Designing an antibody against gamma-glutamylcyclotransferase

The target is gamma-glutamylcyclotransferase from the TACK group, possibly a single domain of it: MSRREHAVLEGFRLEFNKISSQNPREGYANIVRDPESVVEGILYEIEESDLRKLDKFKGYPSHYRRTRVYVKLDNGERVEAITYIAQPEKVKSGLRPSKEYLSHLLRGSDLLSKEYCEKLKRIPTL

The starting antibody Fv, numbered sequentially along each chain: VH: QVQLQQPGAELVKPGASVKLSCKASGYTSTRYTDHWVKQRPGRGLEWIGRIKPEDGDTKYNEKFKSKATLTVDKPSSTAYMQLSSLTSEDSAVYYCARLEYDESDVYLYWGQGTTLTVSS VL: QAVVTQESALTTSPGETVTLTCRSSTGAVDEGDFANWVQEKPDHLFTGLIGGTNDRIPGVPARFSGSLIGDKAALTITGAQTEDEAIYFCALILNSALVFGGGTKLTVL

All structures and binding outcomes here are computed predictions, not measurements.

1. What comes of glycine in place of heavy-chain Tyr101 and Asp102, with alanine in place of light-chain Thr26 and asparagine in place of light-chain Asp55? A predicted loss. Tyr101, in CDR-H3, gives up its packing against the target's Asp34–Pro35–Glu36 loop, and Asn55 trades a salt bridge with target Arg33 for a hydrogen bond to target Ser62. The antibody docks differently, and no single change can be blamed.

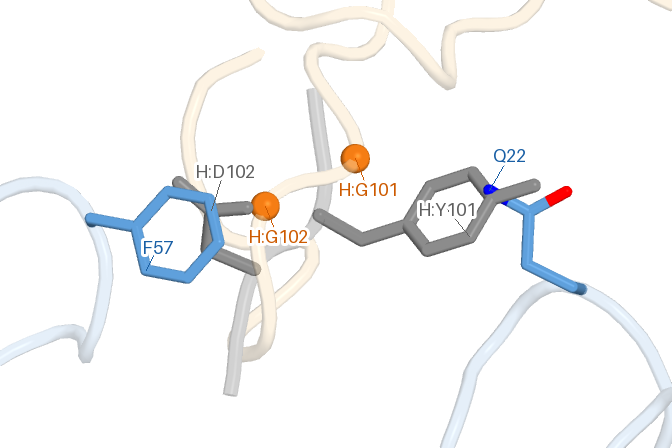
Glycines at heavy-chain 101 and 102 with target Gln22 and Phe57, the old binder overlaid on the new pose (old side chains gray, new orange, target residues blue). Only one of the repeated predictions is pictured each time, with dashes for its possible hydrogen bonds; the text counts only contacts that most of the models share.

2. How does tyrosine in place of light-chain Gly52, in CDR-L2, fare? The predicted loss is large. Glycine hydrogen-bonds to target Arg33 through its backbone. Tyrosine packs against that arginine and also hydrogen-bonds to it, but the backbone bond is gone, suggesting that a side chain obstructs the close approach.

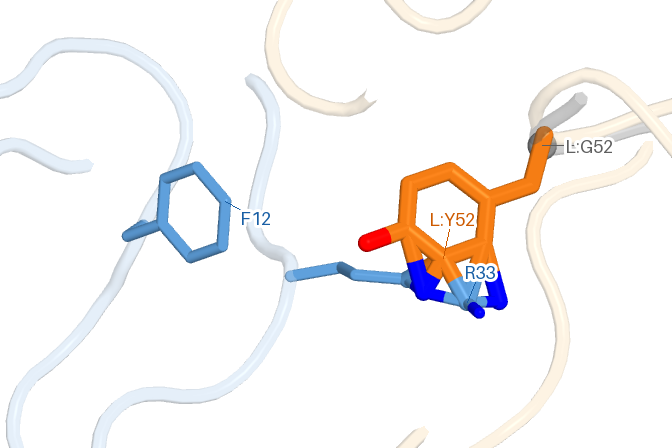
Tyrosine in place of light-chain Gly52, with target Phe12 and Arg33.

3. And lysine in place of light-chain Gly52? This too brings a large predicted loss, with no reliable pose to inspect. Crowding near target Arg33 could explain both results, and lysine's positive charge may add repulsion.

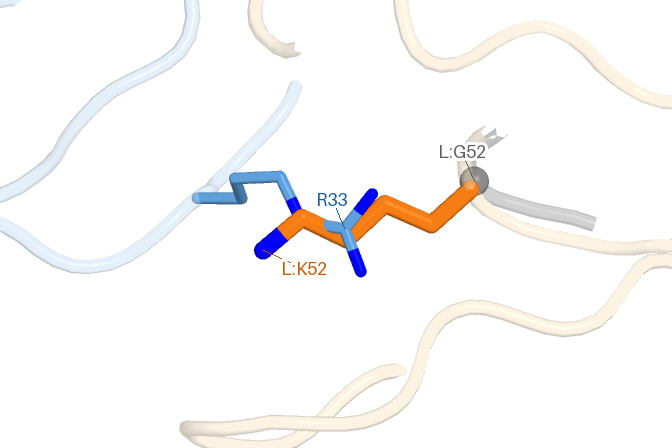
Lysine in place of light-chain Gly52, overlaid on the earlier pose with target Arg33.

4. What does histidine in place of heavy-chain Arg50, in CDR-H2, do? It causes a large predicted loss and leaves the docking uncertain. Arginine forms a salt bridge with target Glu36, which the shorter, mostly neutral histidine probably cannot sustain.

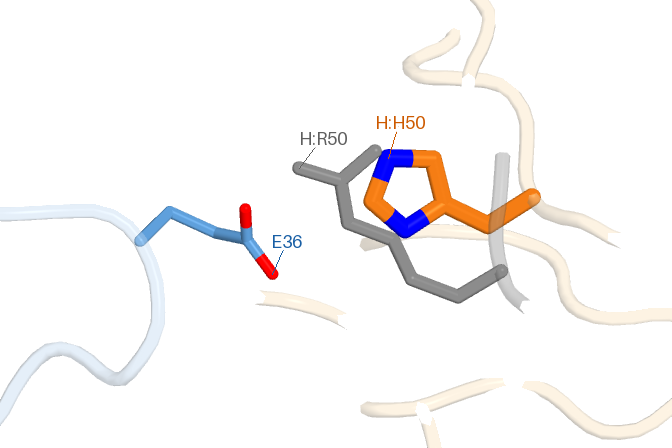
Histidine in place of heavy-chain Arg50, with target Glu36.

5. What about alanine in place of light-chain Phe34, in CDR-L1? A predicted gain makes this the best design so far. The ring lay against target Gly11, Arg33, Asp34 and Pro35, whereas alanine has no lasting contact. Nearby, light-chain Asp30 now packs against target Val69, and light-chain Glu31 hydrogen-bonds to target Thr67. Removing the ring may let the CDR settle closer.

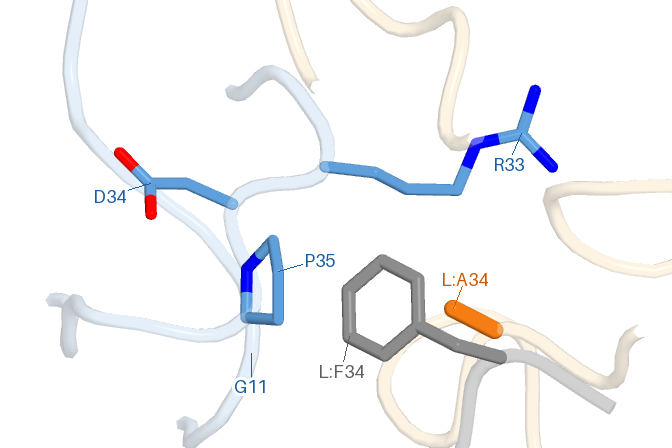
Alanine in place of light-chain Phe34, with target Gly11, Arg33, Asp34 and Pro35.

6. With Ala34 carried forward, how does arginine in place of light-chain Gly32 do? The result is a large predicted loss. This CDR-L1 glycine only grazes target residues 10–12, while arginine lies against the like-charged target Arg78. The pose shifts, and despite new hydrogen bonds to target Glu36, heavy-chain Arg50 loses its salt bridge there and heavy-chain Leu99 leaves target Pro35. Both bulk and charge may contribute.

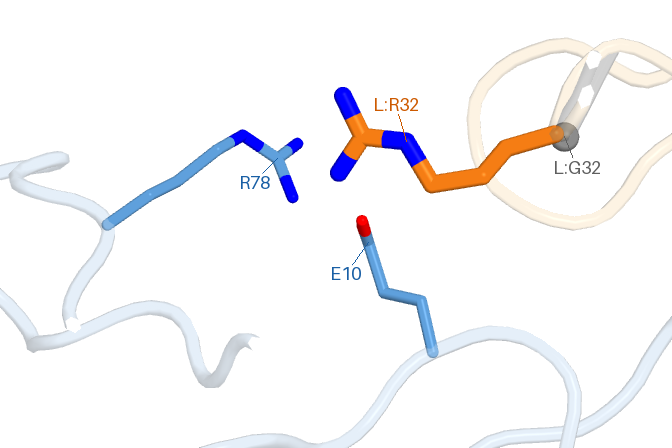
Arginine in place of light-chain Gly32 with target Glu10 and Arg78, the old binder overlaid on the new pose.

7. What follows from glutamate in place of heavy-chain Tyr101, aspartate in place of heavy-chain Ser104, valine in place of light-chain Glu31 and arginine in place of light-chain Asn54? A large predicted loss, without a trustworthy pose. Glu101 would bring negative charge toward target Asp34 and Glu36, and Val31 cannot keep the salt bridge with target Arg65. Ser104 and Asn54 both hydrogen-bonded to target Arg33. Any of these changes could be responsible.

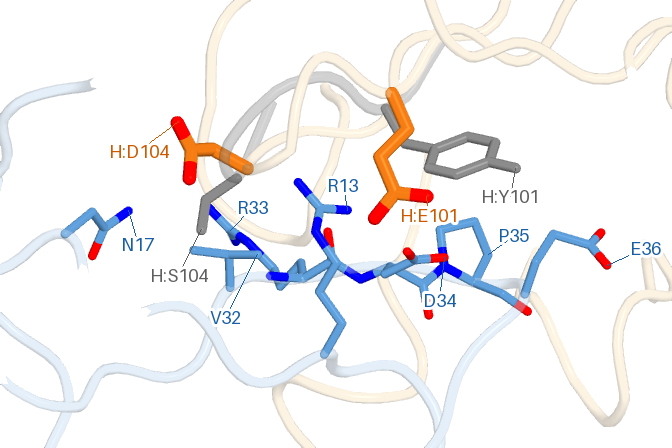
Glutamate at heavy-chain 101 and aspartate at 104, overlaid on the earlier pose with target Arg13 and residues 32–36.

8. How does methionine in place of light-chain Asp30, in CDR-L1, turn out? It yields a predicted gain and becomes the best design so far. Aspartate packed against target Val69 and Tyr70 and hydrogen-bonded to the latter's backbone. Methionine gives up that bond but extends the packing to target Arg68 and Glu80, while light-chain Ala28 gains a backbone hydrogen bond to target Tyr70. A neutral side chain probably suits this strand surface better than an acid close to Glu80.

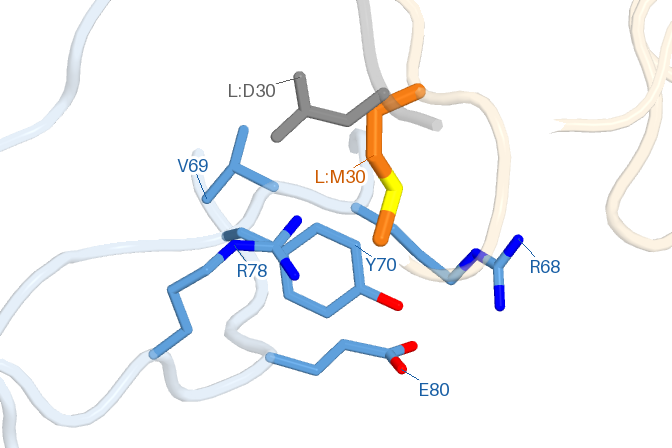
Methionine in place of light-chain Asp30, with target Arg68, Val69, Tyr70, Arg78 and Glu80.

9. Keeping Met30, what happens with lysine in place of heavy-chain Arg50, proline in place of heavy-chain Ser104, glutamine in place of light-chain Gly32 and serine in place of light-chain Gly52? Together they give a predicted loss. Lys50 preserves the salt bridge with target Glu36, and Gln32 hydrogen-bonds to the backbone of target Glu10 and Tyr70. But target Arg33 loses its bonds to the backbone at positions 104 and 52, along with its salt bridge to light-chain Asp55. That plausibly outweighs the additions.

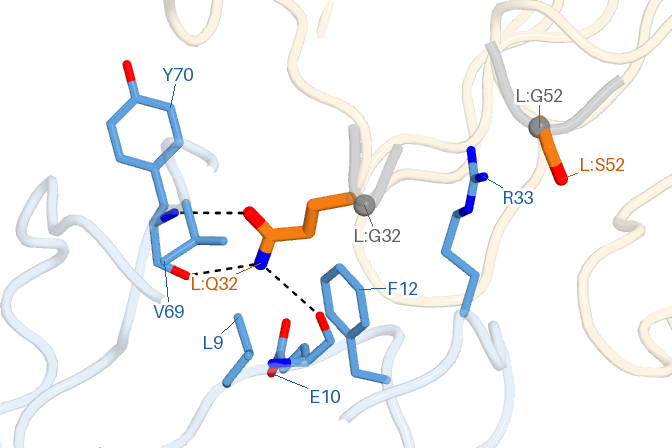
Glutamine at light-chain 32 and serine at 52, with target Glu10, Phe12, Arg33 and Tyr70.

10. What about methionine in place of heavy-chain Leu99, plus threonine in place of Gly32, valine in place of Ile93 and serine in place of Asn95 on the light chain? The predicted loss is large, and no dependable pose emerges. Leu99 in CDR-H3 and Ile93 in CDR-L3 both packed against target Pro35, while the other two positions hardly met the target. Reshaping the hydrophobic fit around that proline may be costly, though the changes cannot be separated.

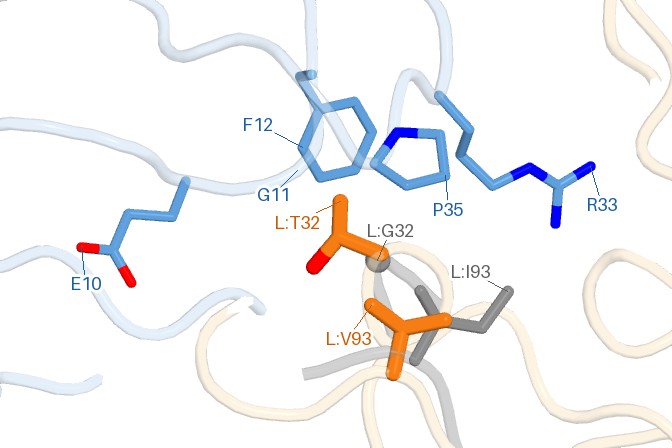
Threonine at light-chain 32 and valine at 93, overlaid on the earlier pose with target residues 10–12, Arg33 and Pro35.

11. What is the effect of isoleucine in place of heavy-chain Val106, in CDR-H3? Predicted binding is essentially unchanged, so valine stays. Both branched hydrophobic side chains rest against target Arg33, and the extra carbon seems to add little.

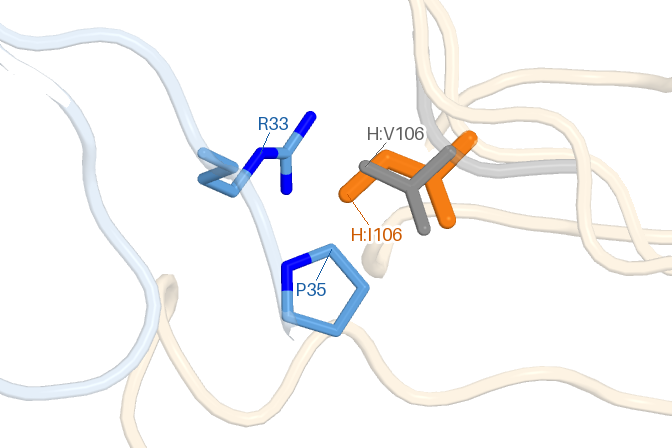
Isoleucine in place of heavy-chain Val106, with target Arg33 and Pro35.

12. How do serine in place of heavy-chain Tyr101, asparagine in place of heavy-chain Asp102, alanine in place of light-chain Met30 and threonine in place of light-chain Ser96 fare together? They produce a large predicted loss. Ser101 hydrogen-bonds to target Arg13 and Arg33 but no longer covers target Pro35 and Glu36, to which Thr96 also loses its hydrogen bonds. Ala30 packs only against target Tyr70, and heavy-chain Ser104 lets go of target Arg33. The interface seems to thin in several places at once.

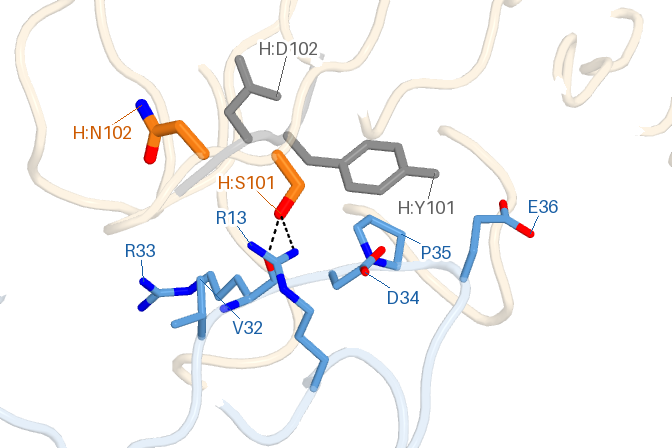
Serine at heavy-chain 101 and asparagine at 102, with target Arg13 and residues 32–36.

13. What comes of arginine in place of Gly27, lysine in place of Ala28, isoleucine in place of Asn95 and arginine in place of Ser96, all on the light chain? A predicted gain, and this variant is now the best design so far. In CDR-L1, Arg27 packs against target Tyr70, while Lys28 keeps the backbone bond to it and adds a salt bridge with target Glu80. In CDR-L3, Ile95 lies against target Glu10, Glu36 and Ser37, and Arg96 packs on Glu36 while bonding backbone to backbone with target Pro35. Broader packing and positive charge near acidic residues probably help, but the credit belongs to the group.

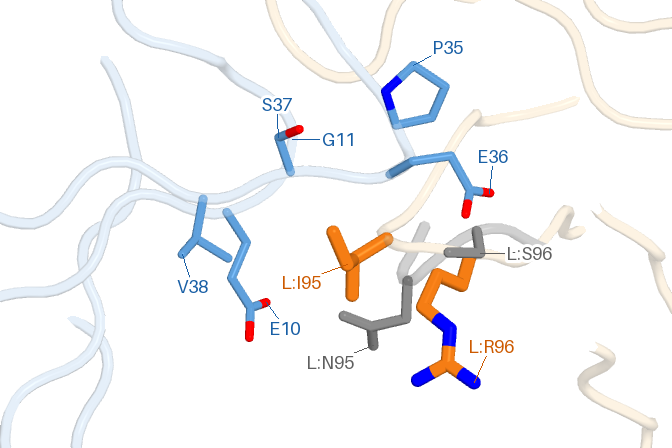
Isoleucine at light-chain 95 and arginine at 96, with target Glu10, Pro35, Glu36 and Ser37.

14. On that design, what does threonine in place of light-chain Met30 do? The prediction hardly moves, and methionine is kept. Threonine still packs against target Arg68 and Tyr70 but falls short of target Glu80, suggesting that methionine's full reach is dispensable here.

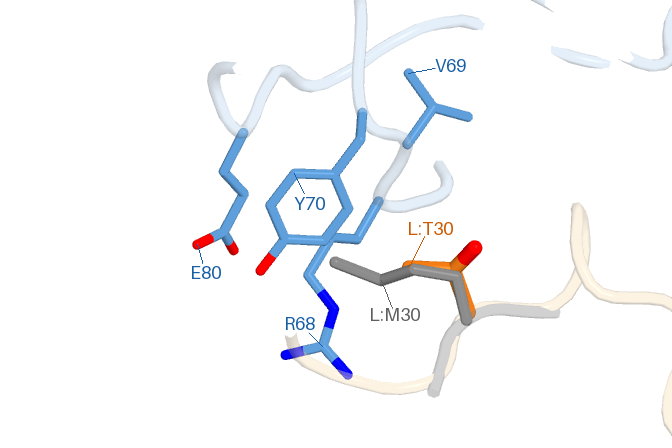
Threonine in place of light-chain Met30, with target Arg68, Val69, Tyr70 and Glu80.

The best design overall is variant 13, a large predicted gain over the start with a confidently modelled interface. It carries light-chain Arg27, Lys28, Met30, Ala34, Ile95 and Arg96: VH: QVQLQQPGAELVKPGASVKLSCKASGYTSTRYTDHWVKQRPGRGLEWIGRIKPEDGDTKYNEKFKSKATLTVDKPSSTAYMQLSSLTSEDSAVYYCARLEYDESDVYLYWGQGTTLTVSS VL: QAVVTQESALTTSPGETVTLTCRSSTRKVMEGDAANWVQEKPDHLFTGLIGGTNDRIPGVPARFSGSLIGDKAALTITGAQTEDEAIYFCALILIRALVFGGGTKLTVL

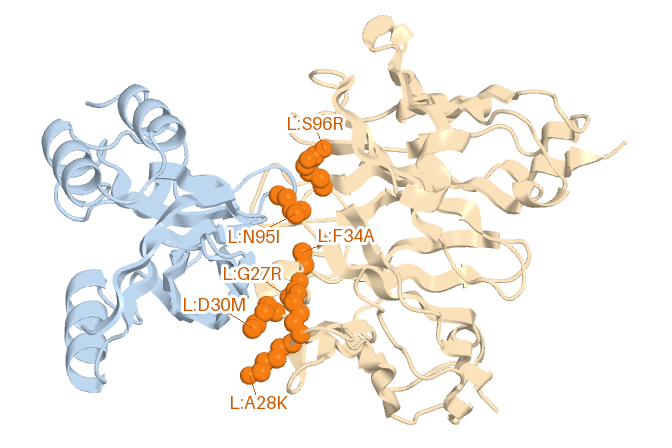
The final complex, with the target pale blue, the binder pale orange and the changed side chains as orange spheres.

The predictions favor a binder that surrounds target residues 33–36. Target Arg33 takes backbone hydrogen bonds from light-chain Gly52 and heavy-chain Ser104, and a salt bridge from light-chain Asp55. Target Pro35 sits against the hydrophobic heavy-chain Leu99, aromatic heavy-chain Tyr101 and branched light-chain Ile93. Target Glu36 pairs with a long positive side chain at heavy-chain 50, with light-chain Ile95 and Arg96 alongside.

On the target's neighboring strands, the favored design has a neutral residue at light-chain 30 to pack against Arg68 and Tyr70, an acid at light-chain 31 for Arg65, and longer basic residues at light-chain 27 and 28 near Tyr70 and Glu80. Small alanine is preferred to phenylalanine at light-chain 34. The predictions argue against bulky or positive side chains at light-chain 52, arginine at light-chain 32 and histidine at heavy-chain 50, and, less directly, against giving up the ring of heavy-chain Tyr101.